# Editing a nanobody against a Burkholderia LprI-domain protein

The starting design is a 122-residue nanobody set against a helical face of the lysozyme inhibitor LprI N-terminal domain-containing protein from Burkholderia ambifaria. All structures and binding changes here are computed predictions, not experimental observations.

Target: MAALVFIIFNHWQVFAASISDDAFERCLARTQKDRLSCESDCGLILQGCYEEGISEATEKSDVLQSKIASKSGGACSTLASVYIEDAKVMERDISRRAALLPGWVASELSLNFARQRLSNLRAIEKSCRQLK

Starting nanobody: QVQLVESGGGLVQAGGSLRLSCAASGSTSNILLMGWYRQAPGKQRELVAVIARSGKTYYADSVEGRSTISSDNAKNTVYLQLSSLKPEDTAVYYCNAEVPSERSRFSGEFYWGQGTQVTVSS

Computed backbone of the complex, before any changes:
Amino acid sequence: MAALVFIIFNHWQVFAASISDDAFERCLARTQKDRLSCESDCGLILQGCYEEGISEATEKSDVLQSKIASKSGGACSTLASVYIEDAKVMERDISRRAALLPGWVASELSLNFARQRLSNLRAIEKSCRQLK
Amino acid sequence: QVQLVESGGGLVQAGGSLRLSCAASGSTSNILLMGWYRQAPGKQRELVAVIARSGKTYYADSVEGRSTISSDNAKNTVYLQLSSLKPEDTAVYYCNAEVPSERSRFSGEFYWGQGTQVTVSS
């Protein structure tokens, strides 16, 4: 019942509320003037922003995975490692297929994948911190 | 497609304040950021401020410290608060939204409002 209402009316708010200020958002704000006034190869500026966002989220995920491995029991360390490896396999397959589509589908998916990996690792870390 | 409607322009005395509003409608889920530009007679359009979905903002040097861009995501509306207005701020102010192009990977798509006139009298 409520799911349909949320989809229609929550585009900006739901997405914006779930995204903190990250490298992608900072790059977008910093470079819009340049993208608007650009005469050639302008998509490279926007693509750079996607790459900054993906790199930052991936770096944070790597740090967090190391923290889980050093601070948690073997089951939690294994959970984080298995999740990351399984996620990367699925993401590579989907991203390769998305690269065949026009527009920004592949870049959007890659960024969303990197953000979701970080979010899920944060959930794992929080739950595992509460265990022995 | 995104539609943008500005409001809040008008005549104001130097030193005064004004709040511009921009309501977005249509296919708003893919908007990367929104912003305000202005164009004075005989001049090129120039950036005033932009805001990303996260709330991250960027301001042109000419208005930094005298402007605040903000959003009300529940209303799909972006605001520009201008203060300490000068005659040099007289311009048509345009709301802008940037969306990734679904047809080209070489540029984004930019949507503009109709503009709202701000006139600052000395």
């Amino acid at each position: 019942m409520a799911a349909l209402v949320f989809i229609i009316f929550n585009h900006w708010q739901v997405f914006a509320a779930s995204i903190s200020d990250d490298a992608f958002e900072r790059c977008l704000a910093r470079t819009q003037k340049d993208r608007l006034s650009c005469e050639s190869d302008c998509g490279l500026i926007l693509q750079g922003c996607y790459e900054e966002g993906i790199s930052e989220a991936t770096e944070k995920s790597d740090v967090l995975q190391s923290k889980i491995a050093s601070k948690s029991g073997g089951a939690c360390s294994t959970l984080a490692s298995v999740y990351i490896e399984d996620a990367k396999v699925m993401e590579r397959d989907i991203s390769r297929r998305a690269a065949l589509l026009p527009g920004w589908v592949a870049s959007e998916l890659s960024l969303n994948f990197a953000r979701q990996r970080l979010s899920n690792l944060r959930a794992i870390e929080k739950s595992c911190r509460q265990l022995k | 497609q995104v539609q943008l409607v500005e409001s809040g322009g008008g005549l104001v005395q130097a030193g005064g304040s004004l709040r511009l509003s921009c309501a977005a409608s249509g296919s708003t889920s893919n908007i990367l950021l929104m912003g305000w530009y202005r164009q004075a007679p005989g001049k090129q359009r120039e950036l005033v401020a932009v805001i990303a979905r996260s709330g991250k903002t960027y301001y042109a040097d000419s208005v930094e410290g005298r402007s605040t861009i903000s959003s009300d995501n529940a209303k799909n509306t972006v605001y520009l608060q201008l203060s300490s207005l000068k005659p040099e701020d007289t311009a048509v102010y345009y709301c802008n939204a940037e969306v990734p192009s679904e047809r080209s990977r070489f540029s984004g798509e930019f949507y503009w409002g109709q503009g709202t006139q701000v006139t600052v009298s000395s």

Numbering runs sequentially along each chain, without an antibody scheme. CDR1 covers the target's Phe24, Leu28 and Leu46, while CDR2 lies along its Asp21, Glu25 and Ala29. Nanobody Tyr37, Asn96 and Glu98 hydrogen-bond to target Gln32, and Glu98 also forms a salt bridge with target Arg35. CDR3 extends to the target's Cys42, Gly43 and Trp104.

## Step 1: Ser104 to Leu

Nanobody Ser104 only grazes target Trp104. With Leu here, predicted binding is essentially unchanged, so the starting design stays. Leu rests against the indole ring, but CDR2 loses contacts with target Glu25, which may cancel the gain.

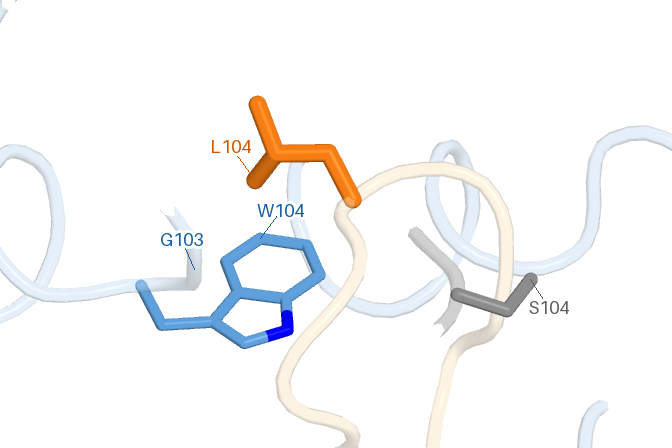
Ser104 to Leu near target Gly103 and Trp104, with the old side chain gray, the new one orange and target residues blue. Here and below, any dashes link polar atoms that lie close in one sampled model; the description keeps to bonds found in a majority of the models.

## Step 2: Val50 to Ile, Ser107 to Gly

Val50 sits against target Ala29, and Ser107 brushes target Gly43 and Trp104. The pair is favored by the calculation and becomes the best design so far.

The pose shifts: Ile50 lightly touches target Gln32, Gly107's backbone hydrogen-bonds to target Trp104, and nanobody Ser54 gains a hydrogen bond to target Glu25. Glycine may let CDR3 settle differently, but this step cannot separate the edits.

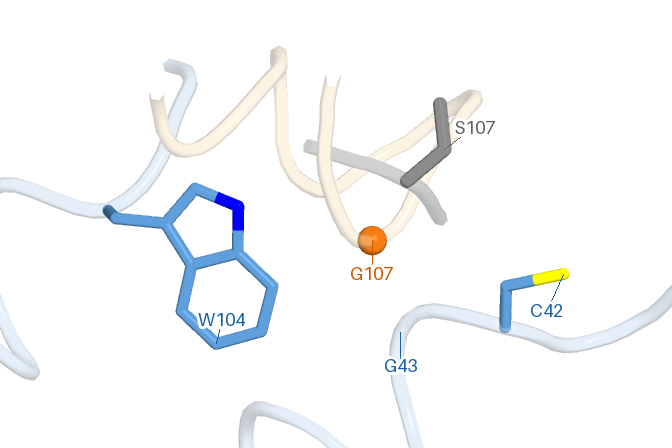
Ser107 to Gly beside target Cys42, Gly43 and Trp104.

## Step 3: Ile50 to Asn

Ile50 has only that light contact with target Gln32. Predicted binding is weaker with Asn, and Ile stays. Asn hydrogen-bonds to Gln32 and the backbone of target Ala29, so the contacts alone don't explain the loss. Pulling an amide out of water may cost more than those bonds repay.

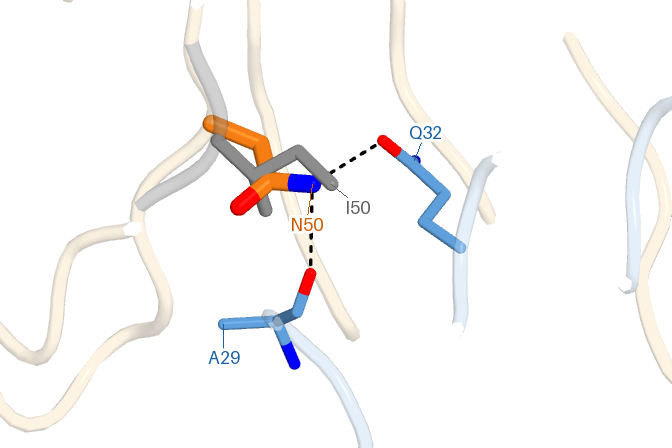
Ile50 to Asn with target Ala29 and Gln32.

## Step 4: Arg53 to Ser, Ser54 to Trp, Tyr58 to His

Arg53 skims target Glu25, Ser54 hydrogen-bonds to it, and Tyr58 lies on target Ala29. By the model, this variant is far less likely to bind, and it is dropped. It has no reliable pose to inspect. Trp could crowd the space Ser54 occupies, though any of the three edits might be responsible.

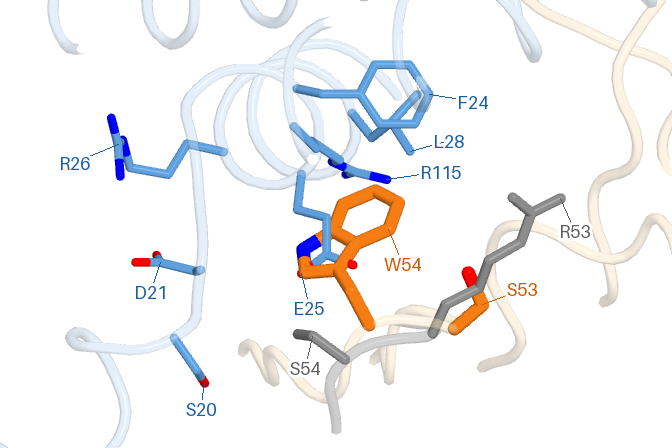
Ser54 to Trp and Arg53 to Ser, overlaid on the earlier pose near target Asp21, Phe24 and Glu25.

## Step 5: Leu32 to Met, Asn96 to Asp, Pro100 to Phe

Leu32 nestles among target Phe24, Leu28 and Leu46, Asn96 now just reaches target Gln32, and Pro100 leans on target Trp104. The calculation strongly disfavors the set, which is discarded. The model cannot place it with confidence. Disturbed hydrophobic packing, a new charge and the loss of proline's rigidity are all possible causes.

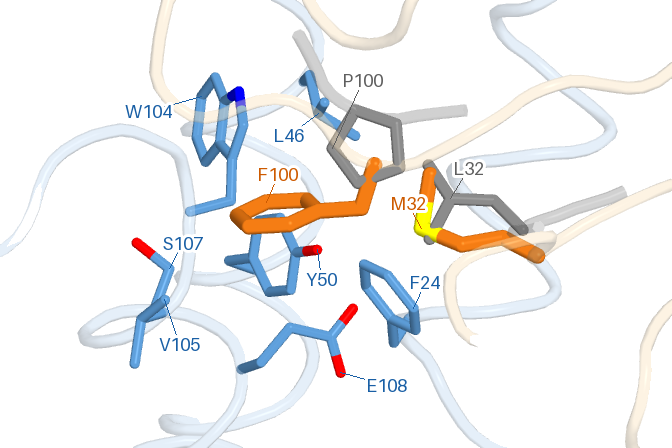
Leu32 to Met and Pro100 to Phe, overlaid on the earlier pose near target Phe24, Leu46 and Trp104.

## Step 6: Ser54 to Gly

Ser54 bonds to target Glu25 through both backbone and side chain. Gly gives weaker predicted binding, so Ser remains. The backbone bond survives, but the hydroxyl's is gone, and nanobody Glu98 and Phe110 lose contacts with target Gln32. A small hydrogen-bond donor probably suits the carboxylate of Glu25.

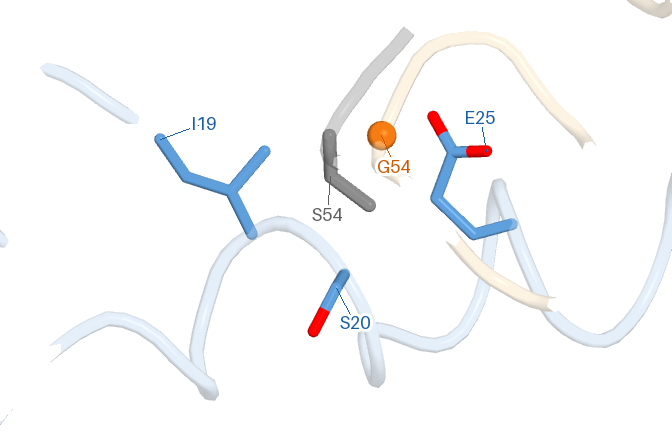
Ser54 to Gly near target Ile19, Ser20 and Glu25.

## Step 7: Asn96 to Thr

Asn96 makes marginal contact with target Gln32. The Thr variant is more likely to bind, by the model, and is carried forward. Thr has no consistent target contact, while nanobody Ser104 gains one with target Gly103. The benefit is probably indirect, perhaps because a β-branched residue steadies the strand leading into CDR3.

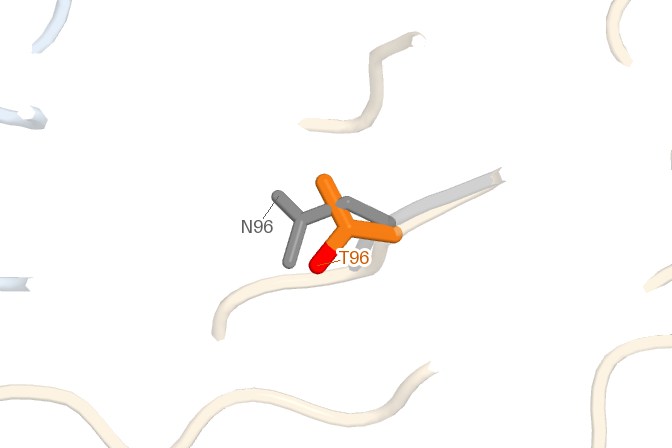
Asn96 to Thr, with no target residue close enough to draw.

## Step 8: Gly107 to Ser

Gly107 lies lightly against target Cys42, Gly43, Leu46 and Trp104. Restoring Ser is disfavored by the calculation, and Gly is kept. Ser meets target Arg35 and Cys42, but the pose moves and nanobody Ser104 leaves target Gly103 and Trp104. Even a small side chain seems to displace the loop.

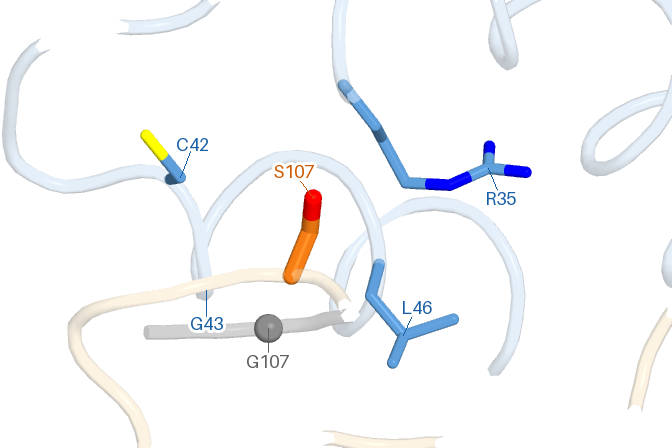
Gly107 to Ser among target Arg35, Cys42, Gly43 and Leu46.

## Step 9: Tyr58 to Gly

Tyr58 covers target Ala29. Predicted binding is much weaker with Gly, so the edit is dropped. The nanobody shifts, leaving Gly58 faintly touching target Phe15, and the hydrogen bonds from Glu98 to target Gln32 and from Ser101 to target Trp104 disappear. The ring likely braces the whole pose against the helix.

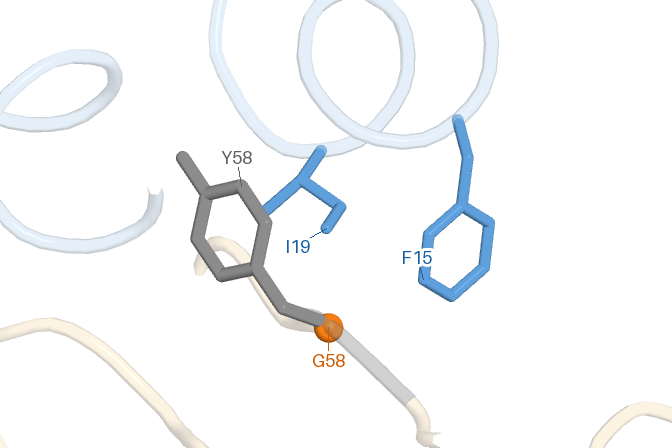
Tyr58 to Gly with target Phe15 and Ile19.

## Step 10: Tyr58 to Arg

Here Arg replaces the same ring over target Ala29. The calculation disfavors it, and Tyr stays. Arg only brushes target Ala29 and Arg30, the pose shifts, and nanobody Ala52 and Ser54 lose contacts with target Glu25. A flexible chain appears to be a poor substitute for a flat ring, and Arg30 may repel its charge.

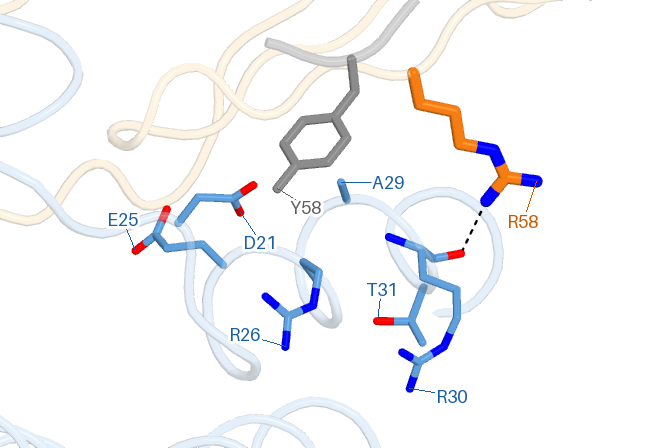
Tyr58 to Arg near target Arg26, Ala29 and Arg30.

## Step 11: Gly107 to Glu

Gly107 again starts in light contact with target Cys42, Gly43, Leu46 and Trp104. With Glu, the design is far less likely to bind, by the model, and Gly remains. Glu's backbone hydrogen-bonds to target Trp104, but the pose shifts and nanobody Ser101 and Ser104 lose their hold on that residue. As with Ser, there seems to be little room for a side chain.

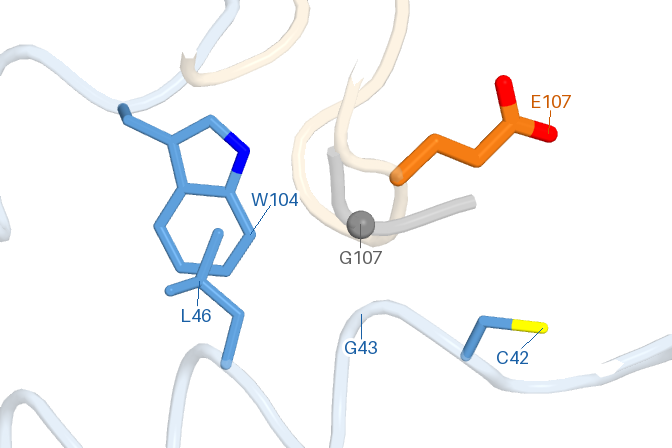
Gly107 to Glu beside target Cys42, Gly43, Leu46 and Trp104.

## Step 12: Arg53 to Lys, Ser104 to Leu, Phe106 to Leu

In the best design so far, Arg53 forms a salt bridge with target Glu108, Ser104 contacts target Gly103 and Trp104, and Phe106 grazes target Cys42 and Gly43. Predicted binding is stronger, and all three edits carry forward.

Lys53 only skims target Glu25, Leu104 sits on target Trp104, and Leu106 keeps the same faint contacts. Leucine suits an indole surface, but it made no difference alone in step 1, so the credit stays with the combination.

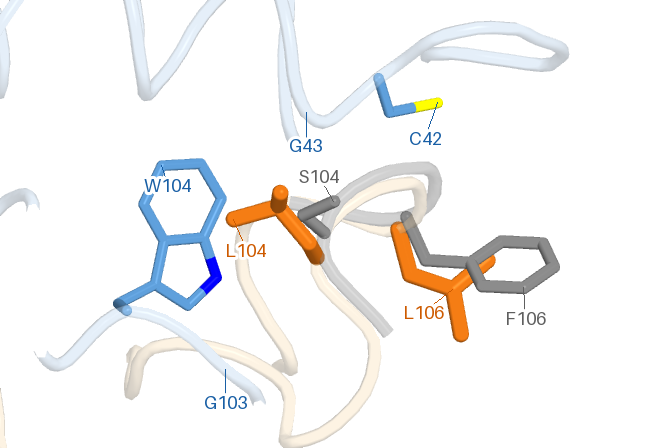
Ser104 to Leu and Phe106 to Leu near target Cys42, Gly43, Gly103 and Trp104.

## Step 13: Ile50 to Val, Leu106 to Phe, Gly108 to Leu

Ile50 now rests on target Gln32, Leu106 brushes target Cys42 and Gly43, and Gly108 just reaches target Leu46. The calculation shows no clear preference, so the edits are not adopted.

In a shifted pose, Val50 adds target Ala29, Phe106 spreads over target Gly43, Leu44, Gln47 and Trp104, and Leu108 meets target Arg35, Gly43 and Trp104. Lost backbone hydrogen bonds to target Glu25 and Trp104 may offset this packing.

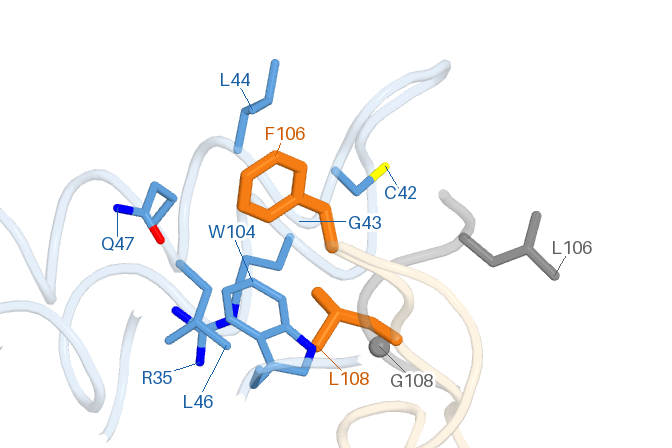
Leu106 to Phe and Gly108 to Leu with target Arg35, Gly43, Gln47 and Trp104.

## Step 14: Ile50 to Val, Lys53 to Arg, Leu106 to Phe

Ile50 contacts target Gln32, Lys53 skims target Glu25, and Leu106 grazes target Cys42 and Gly43. Returning all three to their starting residues makes predicted binding much weaker, and the variant is set aside.

Val50 moves to target Ala29, Arg53 lies against target Trp12, and Phe106 adds little. Nanobody Ser101 loses its bond to target Trp104, but the contacts hardly explain so large a drop.

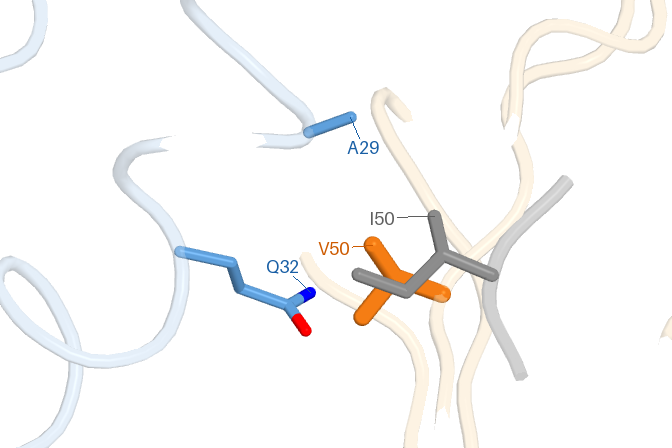
Ile50 to Val with target Ala29 and Gln32.

## Step 15: Gly108 to Leu

Gly108 sits at the edge of target Leu46. On its own, Leu is disfavored by the calculation and is not kept. It contacts target Arg35, Gly43 and Leu46, yet the pose shifts and the same backbone bonds break as in step 13. The bulk probably pushes the nanobody off its seat, a cost the accompanying edits may have compensated for there.

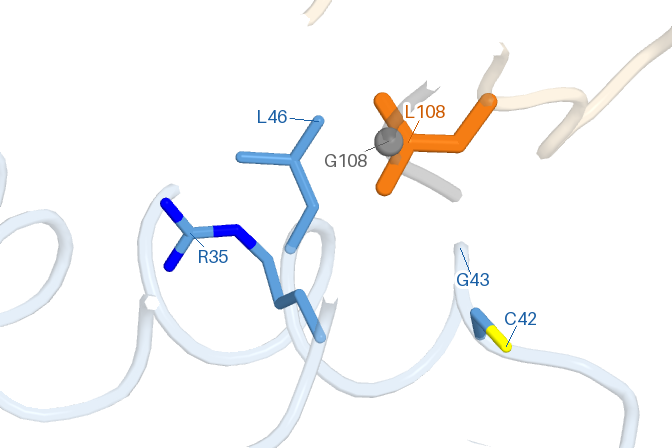
Gly108 to Leu among target Arg35, Cys42, Gly43 and Leu46.

## Step 16: Ala52 to Ile

Ala52 fits against target Glu25. The Ile variant is far less likely to bind, by the model, so Ala stays. Ile reaches target Leu28 as well, but the pose moves. Nanobody Leu33 loses Leu28, and hydrogen bonds from Ser54 to target Glu25 and Glu98 to target Gln32 break. The branched side chain seems to act as a wedge.

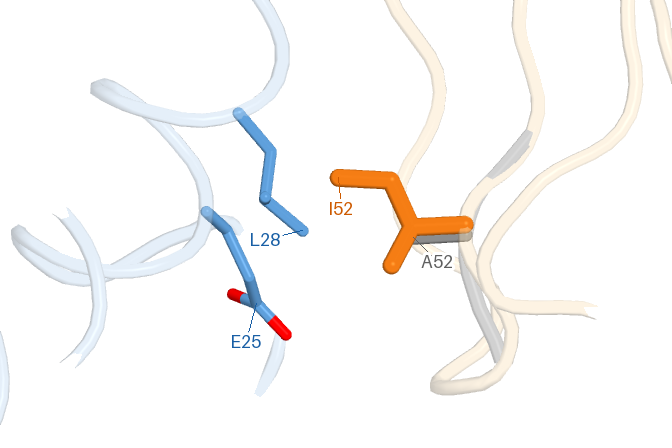
Ala52 to Ile beside target Glu25 and Leu28.

## Step 17: Leu106 to Ala

Leu106 has only faint contact with target Cys42 and Gly43. Predicted binding is about the same with Ala, and Leu is retained. Ala keeps those contacts, while nanobody Arg105 gains a salt bridge with target Asp41. The leucine side chain apparently contributes little.

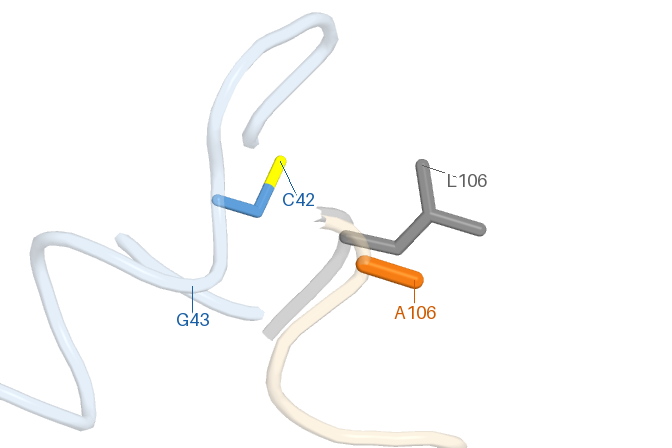
Leu106 to Ala near target Cys42 and Gly43.

## The resulting design

The overall best is the step 12 design, carrying Val50 to Ile, Arg53 to Lys, Asn96 to Thr, Ser104 to Leu, Phe106 to Leu and Ser107 to Gly. Its predicted binding is much stronger than the start's, and its interface is modelled with confidence.

Final nanobody: QVQLVESGGGLVQAGGSLRLSCAASGSTSNILLMGWYRQAPGKQRELVAIIAKSGKTYYADSVEGRSTISSDNAKNTVYLQLSSLKPEDTAVYYCTAEVPSERLRLGGEFYWGQGTQVTVSS

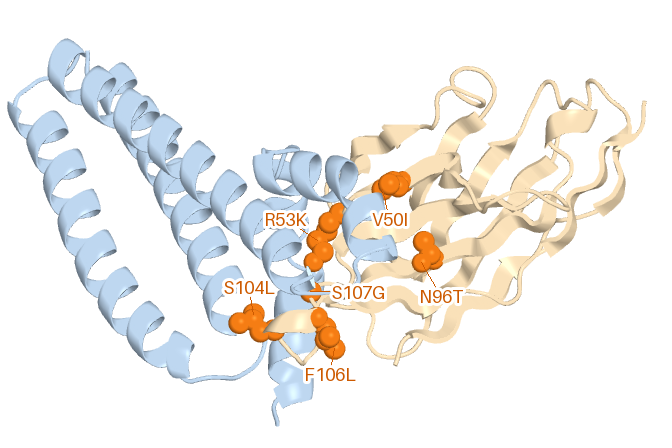
The final complex, with the target pale blue, the nanobody pale orange and side chains that differ from the start as orange spheres.

## What this target wants from a binder

The predictions favor hydrophobic cover for the target's helical leucines: nanobody Leu32 and Leu33 around Leu28 and Leu46, and Phe110 and Trp112 on Leu36. Nanobody Tyr37 and Glu98 hydrogen-bond to target Gln32, with Glu98 also pairing with target Arg35. These contacts persist from start to finish, though none was tested by a single edit.

In CDR2, the model prefers nonpolar Ile50 over Asn, a small Ala52 and a hydroxyl at Ser54 against target Glu25, and Tyr58's ring over target Ala29. In CDR3, it favors Thr96 at the base and glycines at 107 and 108. That loop sets Pro100, the Ser101 backbone and Leu104 against target Trp104, and Arg105's backbone against target Cys42 and Gly43. Position 106 tolerates Ala as well as Leu.

The predictions argue against adding bulk at nanobody positions 52 or 107, enlarging 108 on its own, or removing the ring at 58. Extra contacts at an edited position often come with weaker predicted binding when the pose shifts and existing contacts with target Glu25, Gln32 or Trp104 are lost.